# Reshaping a Two-Helix Minibinder, Mutation by Mutation

Target, a peroxidase-related enzyme from an Actinomycetota bacterium (possibly one domain of it): MSWIETIEPESASGELAEIYSELMKSHGGVDQVMKVHSLRPATMSAHLSLYQSVLHRSDNSVPRWLLEAIGVLVSSINSCNYCLDHHFEGMSRALKDRERALAIKSAIIQGGLEEIDLDVKARQALRYAFKLTTKPGKASSFWIKELRDCGFSDGEVLEINQVTAYFAYVNRVVLGLGCSSLGETLGRSPAK

Starting binder, a minibinder of 63 residues: GEEDLSFDEQVILAAEKAFRVAEKDFNQMNEDNPDSPNYTEEAFLDYYDFYLYLYLKRILRQQ

Backbone model:
Amino acid sequence: MSWIETIEPESASGELAEIYSELMKSHGGVDQVMKVHSLRPATMSAHLSLYQSVLHRSDNSVPRWLLEAIGVLVSSINSCNYCLDHHFEGMSRALKDRERALAIKSAIIQGGLEEIDLDVKARQALRYAFKLTTKPGKASSFWIKELRDCGFSDGEVLEINQVTAYFAYVNRVVLGLGCSSLGETLGRSPAK
Amino acid sequence: GEEDLSFDEQVILAAEKAFRVAEKDFNQMNEDNPDSPNYTEEAFLDYYDFYLYLYLKRILRQQ
């Protein structure tokens, strides 16, 4: 459910129907976060393209679980439970270890990062995402240097930056339009 | 234990924990990058802010 009208897949025509068909094929269903765009299909298409490029590219070098963990952190900062729940499931799937995923989520949400086996690269990526989310106007080249210093390439820095920015965007879509996860499959990934 | 502390005492403890964790991570990066002049007191506060945020969230969720 959301706070604005949406067009369901079975009622869609034209451009919207084509986008919905792609989502069914690539993800096995259509989540509320996409349906909420349905009155302006061009925004749905743009969102889907950005989402796939920041999280689902096979040529990304940052591990998928860490990109999802950034999503969990940003969503926690912005109080977006919809995105937090979806992307915790994505992180858990990427780790193939639900107990580990639960420990990481707890550490991200409530502290204790020092109490779990989380390497320096992961902690630095999470701290960058925190700063960019809470105080983007304070960004400086030193924030990039910190990531390089722990071994991220400039391509990986871009991946971390883009997923952080993506969650700032999607948290606002979800929260601002009242998207609900009731009854939907969490953590959908593109079909291989 | 920590659950027996007043809210103010829990905040003080969280600040102390956050400082210790931030100090450990900051010192590790500084040691690993001895040629970098940018690991200043201002940079340390960013480490502290992150860990402080996380530990304070724990206290607020327990309210």

The site on the target was mostly helical and chemically mixed. Leu113, Leu126 and Phe130 formed a greasy patch, with Ile77 nearby. Around it lay basic residues (Arg123, Arg127, Lys131, Lys135) and acidic ones (Glu114, Glu115, Glu146, Asp149). Phe142 and Lys145 flanked the acidic Glu146 and Asp149, and Gln110 and Gly111 marked a turn.

The binder met this surface with two helices and the loop between them. In the starting model, Phe50 on helix 2 filled the greasy patch, Tyr47 lay against Gln124 and Arg127, and Asp46 paired with Lys131 and Lys135.

All the structures and all the effects on binding described here were computed by a structure prediction model; none was measured in a laboratory. Each round changed the running best, which was at first the starting binder, and a variant replaced it only if it was predicted to be superior.

## Round 1

The mutations were tyrosine 47 to asparagine, phenylalanine 50 to glutamate, tyrosine 51 to phenylalanine and arginine 58 to phenylalanine, all on helix 2. The variant was far inferior by the score, and the running best stayed. The model found no binding pose it could trust, so there were no new contacts to compare. Before the change, Phe50 packed against Leu113, Leu126, Arg127 and Phe130, Tyr51 touched Leu113, and Arg58 hydrogen-bonded to the backbone of Gln110 and Gly111. A likely contributor was glutamate 50, which would put a charge among greasy side chains.

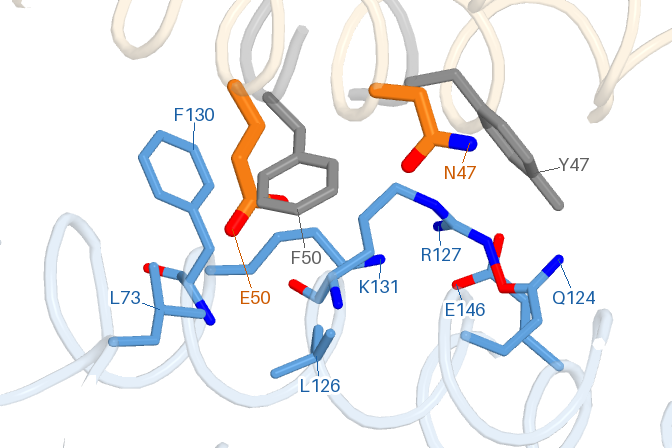
Phenylalanine 50 to glutamate and tyrosine 47 to asparagine, laid onto the earlier design's pose, with old side chains gray, new ones orange and target residues such as Leu126, Arg127 and Phe130 blue. Dashes in these pictures mark polar contacts in a single prediction; only those that persist from model to model count as bonds in the text.

## Round 2

Two mutations fell on helix 1, aspartate 25 to serine and methionine 29 to leucine, and two on helix 2, aspartate 49 to alanine and leucine 54 to isoleucine. Again the result was far inferior, and the mutations were dropped. No dependable pose emerged. Asp25 had paired with the target's Arg123 and Asp49 with its Lys135, while Met29 packed on Gln124, Asp149 and Cys150, and Leu54 on Gly111 and Leu113. Losing two negative charges opposite a basic surface probably hurt, though the round cannot separate the four changes.

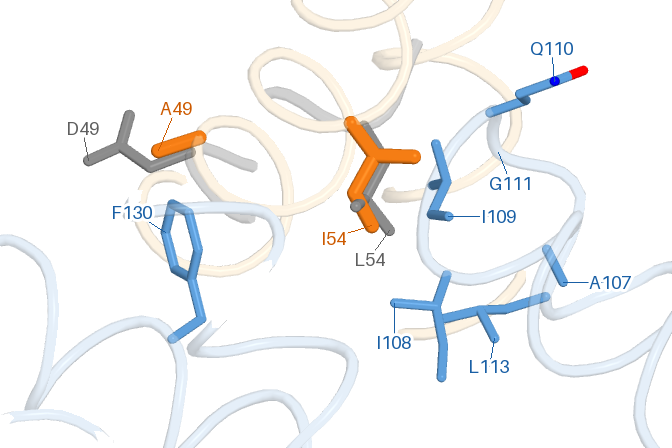
Leucine 54 to isoleucine and aspartate 49 to alanine, with Gly111, Leu113 and Phe130 of the target.

## Round 3

Asparagine 33, in the loop, became aspartate; on helix 2, aspartate 46 became serine, tyrosine 47 arginine and leucine 54 isoleucine. By the score this variant was far inferior, so the running best was unchanged. The model could not place it with confidence. Asn33 had rested on Asp149, where an aspartate would set like charges together. Arginine 47 would do the same beside Arg127. Such repulsion may explain part of the loss.

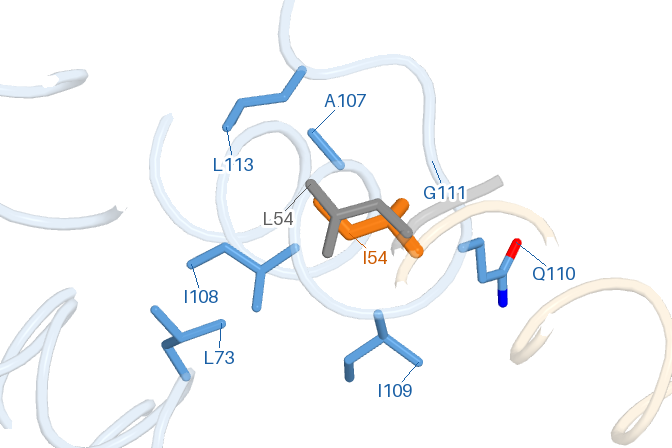
Leucine 54 to isoleucine, with Gln110, Gly111 and Leu113 of the target.

## Round 4

Serine 36 in the loop was changed to tryptophan, and on helix 2 tyrosine 47 to tryptophan and leucine 54 to valine. The combination was inferior, and it was not kept. This time the pose was readable. Tryptophan 36 packed on Asp149 but gave up serine's hydrogen bond to Lys145. Tryptophan 47 still covered Gln124 and Arg127, without tyrosine's hydrogen bonds to them. Valine 54 kept Gly111 but lost Leu113, perhaps because it is the smaller side chain. Tyr39 also lost its hydrogen bond to Asp149. A new salt bridge from Asp46 to Arg127 did not make up the difference.

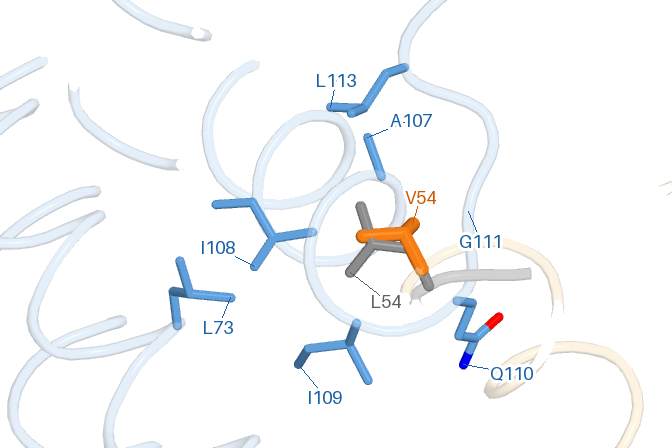
Leucine 54 to valine, with Gly111 and Leu113 of the target.

## Round 5

Methionine 29 to leucine, aspartate 46 to glutamate and tyrosine 53 to phenylalanine were tried together. The score put the variant at inferior, and the running best held. Leucine 29 and phenylalanine 53 kept most of their predecessors' contacts. Glutamate 46 still paired with Lys131 and gained a hydrogen bond to Trp143, but it lost Lys135 and sat close to the target's Glu146, a like charge that probably counted against it. Tyr39, though not mutated, lost both its packing on Phe142 and its hydrogen bond to Asp149.

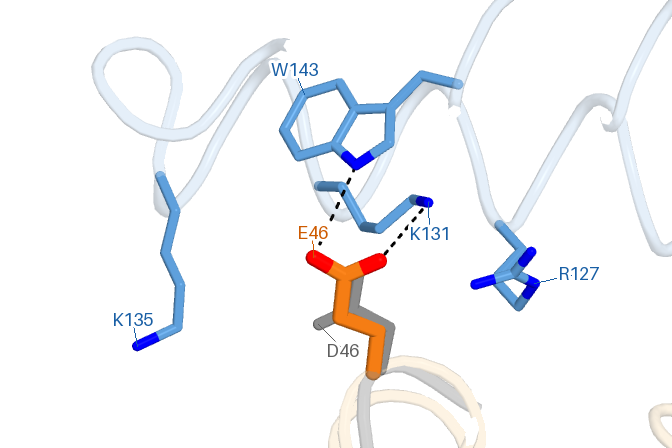
Aspartate 46 to glutamate, with Lys131, Lys135 and Trp143 of the target.

## Round 6

The mutations were asparagine 33 to tyrosine in the loop, and tyrosine 47 to glutamine and arginine 58 to threonine on helix 2. The outcome was far inferior, and none was carried forward. With no reliable pose, only the old contacts can be discussed: Asn33 on Asp149, Tyr47 on Gln124 and Arg127, and Arg58 at Gln110 and Gly111. Threonine is much shorter than arginine and uncharged, so it may not have reached that turn.

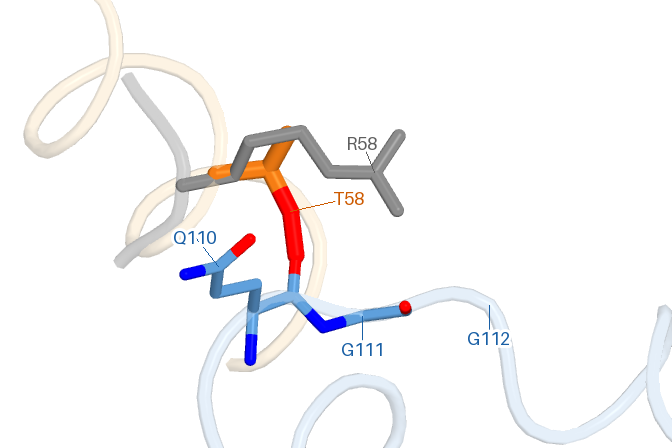
Arginine 58 to threonine, with Gln110, Gly111 and Gly112 of the target.

## Round 7

Three positions on helix 2 changed: aspartate 46 to lysine, leucine 54 to methionine and tyrosine 55 to histidine. The variant proved far inferior by the score, leaving the running best in place. Its pose could not be trusted. Asp46 had paired with Lys131 and Lys135, and Tyr55 had packed on Gly111 and hydrogen-bonded to Glu114. Reversing the charge at position 46 would set lysine against lysines, a plausible source of at least some of the damage.

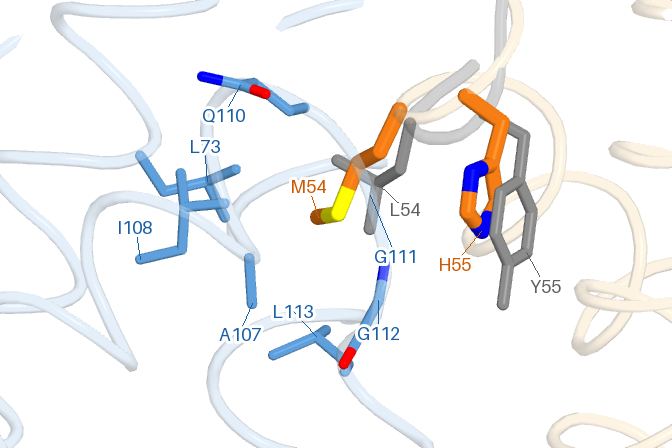
Leucine 54 to methionine and tyrosine 55 to histidine, with Gly111, Gly112 and Leu113 of the target.

## Round 8

Aspartate 25 was changed to tryptophan, asparagine 33 to phenylalanine, asparagine 38 to tryptophan and tyrosine 47 to aspartate. The result was inferior, and the mutations were discarded. Tryptophan 25 packed on Val120 and Arg123, but the salt bridge to Arg123 was gone. Phenylalanine 33 made only slight contact with Asp149, whereas tryptophan 38 found Lys145, Glu146 and Asp149. Aspartate 47 paired with Arg127 but no longer touched Gln124. Met29 lost all its contacts. Large aromatic side chains in the loop may have shifted the binder, since several distant contacts moved.

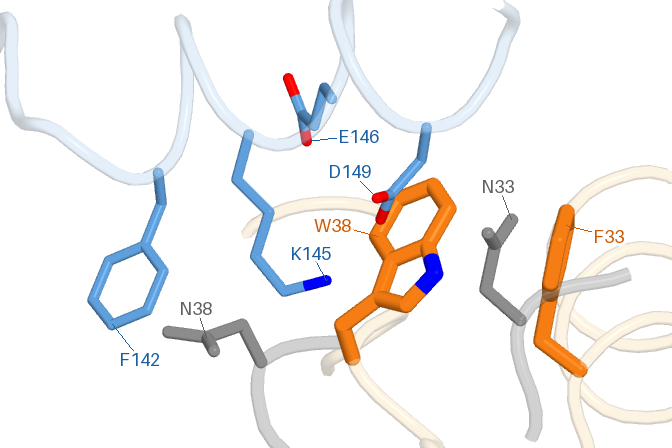
Asparagine 38 to tryptophan and asparagine 33 to phenylalanine, with Phe142, Lys145, Glu146 and Asp149 of the target.

## Round 9

Alanine 22 became glycine, serine 36 asparagine, lysine 57 glutamine and arginine 58 lysine. This variant was superior by the score and became the running best. Asparagine 36 exchanged serine's hydrogen bond to Lys145 for one to Asp149. Lysine 58 still packed on Gln110 but lost the hydrogen bonds to the turn's backbone. Position 22 touched nothing steadily, and position 57 only grazed the target. Elsewhere, Lys17 gained salt bridges to Glu114 and Glu115, and Tyr47 a hydrogen bond to Glu146. Those added polar contacts may account for the gain, but no single mutation can claim it.

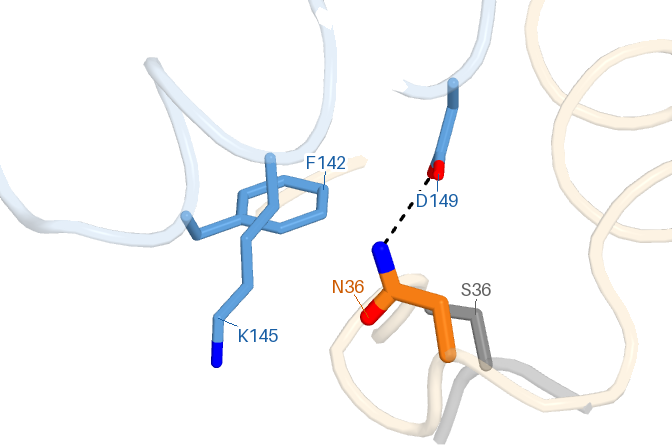
Serine 36 to asparagine, with Phe142, Lys145 and Asp149 of the target.

## Round 10

Aspartate 25 to glutamate was combined with phenylalanine 50 to leucine, tyrosine 51 to tryptophan and tyrosine 53 to histidine. The variant was far inferior to the running best, which stayed. No confident placement was found. Phe50 had filled the patch around Leu113, Leu126 and Phe130, Tyr53 had packed on Ile77 and Phe130, and Tyr51 had made only light contact. Leucine 50 is smaller and not aromatic, so it may have filled the patch poorly.

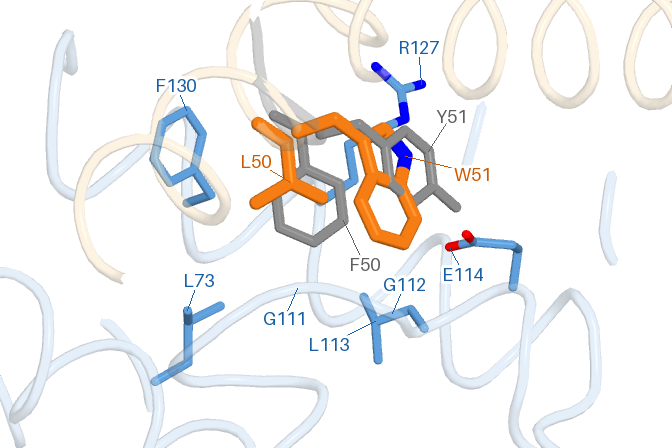
Phenylalanine 50 to leucine and tyrosine 51 to tryptophan, with Leu113, Arg127 and Phe130 of the target.

## Round 11

Aspartate 25 to glutamate returned, now with asparagine 33 to histidine and asparagine 38 to glycine in the loop. The combination was superior and became the new running best. Glutamate 25 kept the salt bridge to Arg123 and also packed on it, as its longer side chain might allow. Histidine 33 still packed on Asp149 and added a hydrogen bond to its backbone. Glycine 38 hardly met Phe142, and Met29 lost Asp149 and Cys150, so the gain came despite some lost packing.

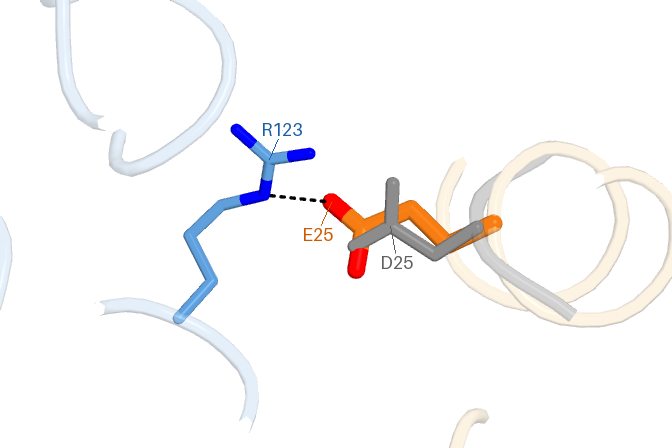
Aspartate 25 to glutamate, with Arg123 of the target.

## Round 12

The mutations were lysine 17 to arginine, proline 37 to aspartate and leucine 45 to methionine. By the score the variant was inferior, and it was set aside. Arginine 17 kept both salt bridges, to Glu114 and Glu115, as expected when one positive charge replaces another. Positions 37 and 45 had no steady contact before or after. Asn36 lost its packing on Phe142, and Tyr47 its packing on Glu146. These small losses fit the result, but the contacts do not show which mutation caused them.

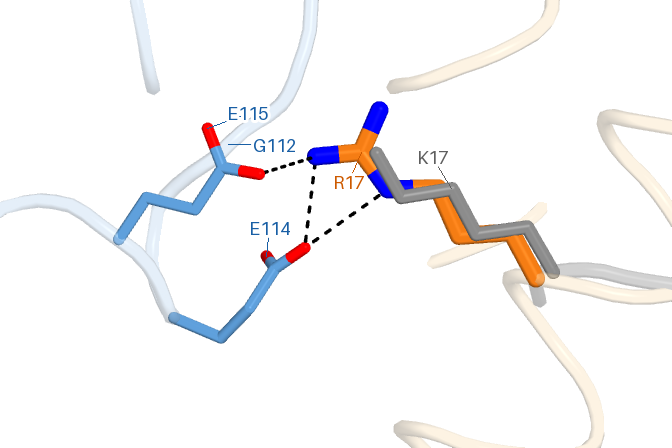
Lysine 17 to arginine, with Glu114 and Glu115 of the target.

## Round 13

Asparagine 30 became lysine, tyrosine 53 histidine and leucine 54 glycine. The variant was superior and replaced the running best. Lysine 30 touched nothing steadily. Histidine 53 kept Phe130 but lost Ile77. Glycine 54 gave up leucine's packing on Gly111 and Leu113, and its backbone instead hydrogen-bonded to the backbone of Gly111. Having no side chain, glycine may have allowed a closer approach there. Glu25 no longer packed on Arg123 but kept its salt bridge.

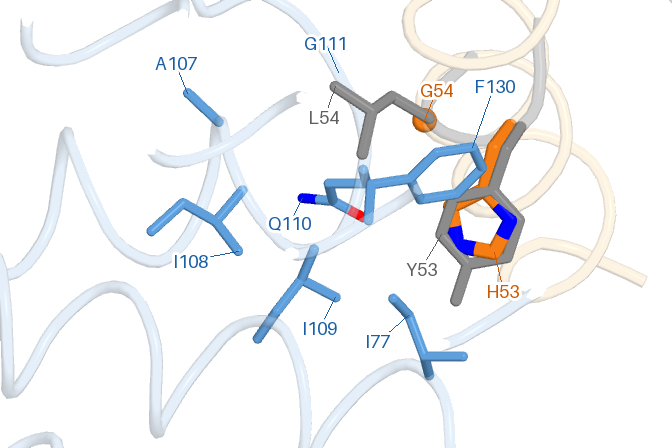
Leucine 54 to glycine and tyrosine 53 to histidine, with Ile77, Gly111 and Phe130 of the target.

## Round 14

Alanine 15 to glutamine, lysine 17 to arginine and glutamine 62 to asparagine were tested together. The variant was level with the running best, which therefore stayed. Arginine 17 again paired with Glu114 and Glu115, while positions 15 and 62 had no steady contact in either version. The one recorded loss was Arg61's packing on Ile109. Little changed at the interface, in keeping with the even result.

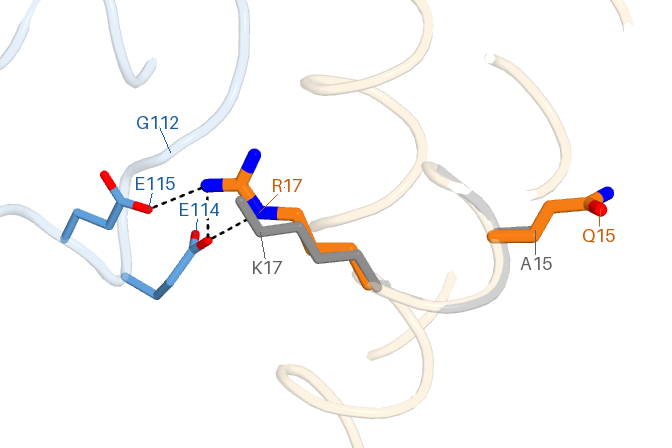
Lysine 17 to arginine and alanine 15 to glutamine, with Glu114 and Glu115 of the target.

## Round 15

Lysine 17 was changed to alanine, tyrosine 39 to lysine and lysine 58 to arginine. The result was far inferior, and the running best was retained. Alanine 17 lost both salt bridges. Lysine 39 lost everything tyrosine had provided: packing on Phe142 and Glu146 and a hydrogen bond to Asp149. Arginine 58, by contrast, regained the hydrogen bonds to the backbone of Gln110 and Gly111. The likeliest reading is that this could not offset the contacts lost at 17 and 39.

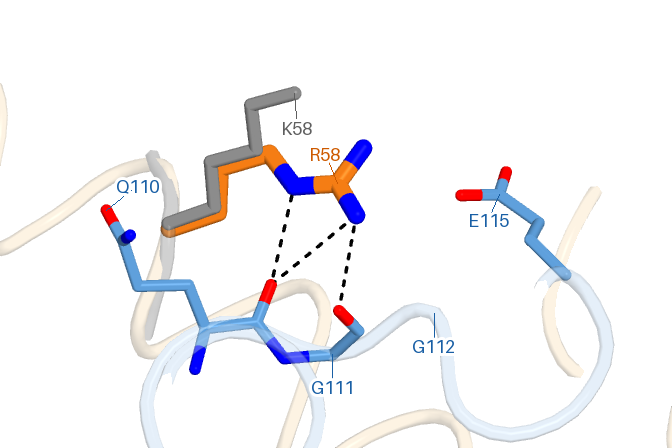
Lysine 58 to arginine, with Gln110, Gly111 and Glu115 of the target.

## Round 16

Valine 21 to histidine, alanine 43 to aspartate and glycine 54 to alanine made up this round. The variant was inferior, and the running best stood. Histidine 21 still packed on Glu114. Aspartate 43 gained a salt bridge to Arg127 but lay close to Glu146, whose like charge may have cancelled some of the benefit. Alanine 54 packed on Gln110 but lost the backbone hydrogen bond to Gly111, and Lys17 lost its salt bridge to Glu114.

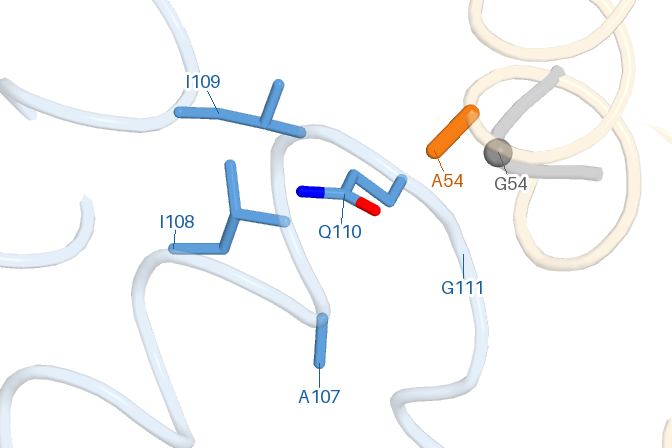
Glycine 54 to alanine, with Gln110 and Gly111 of the target.

## The Final Design

The best design overall was the one from round 13, predicted to be far superior to the starting binder, with a confident interface: GEEDLSFDEQVILAAEKAFRVGEKEFNQMKEDHPDNPGYTEEAFLDYYDFYLHGYLQKILRQQ

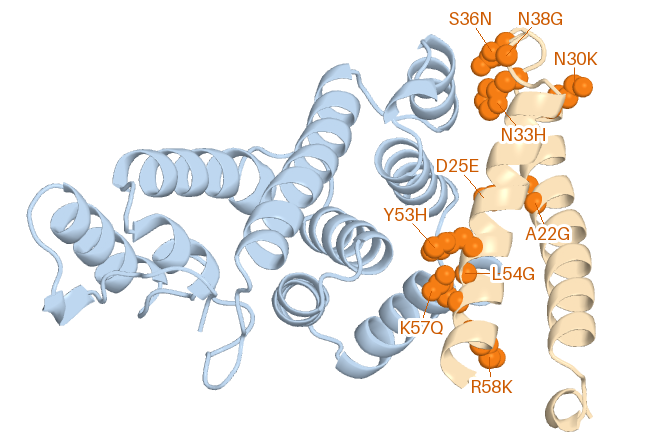
The whole final complex, with the target pale blue, the binder pale orange and the side chains that differ from the start shown as orange spheres.

## What This Target Wants from a Binder

Mutations always came in groups, so these lessons are what the predictions favor, not proven rules.

The core favors an aromatic residue at position 50, against Leu113, Leu126 and Phe130; both rounds that replaced Phe50 went badly. Tyrosine is favored at 47, where it can both pack and hydrogen-bond; none of five substitutes appeared in a successful variant. Tyr39 and Tyr55 also look worth keeping, on thinner evidence.

Charge should complement the target. Position 46 favors aspartate, facing Lys131 and Lys135. Position 25 favors an acid opposite Arg123, and glutamate served in the final design. Position 17 favors a positive charge facing Glu114 and Glu115, and lysine and arginine made the same contacts there. Acids added near Glu146, or bases near the target's lysines and arginines, are best avoided.

In the loop, modest polar residues suit the surface around Asp149: histidine at 33 and asparagine at 36 were in superior variants, while bulkier aromatics at either position were not. Near Gly111, glycine at 54 was favored over every larger side chain tried. Position 58 is less settled, since both lysine and arginine packed on Gln110, and the round that restored arginine also lost key contacts elsewhere.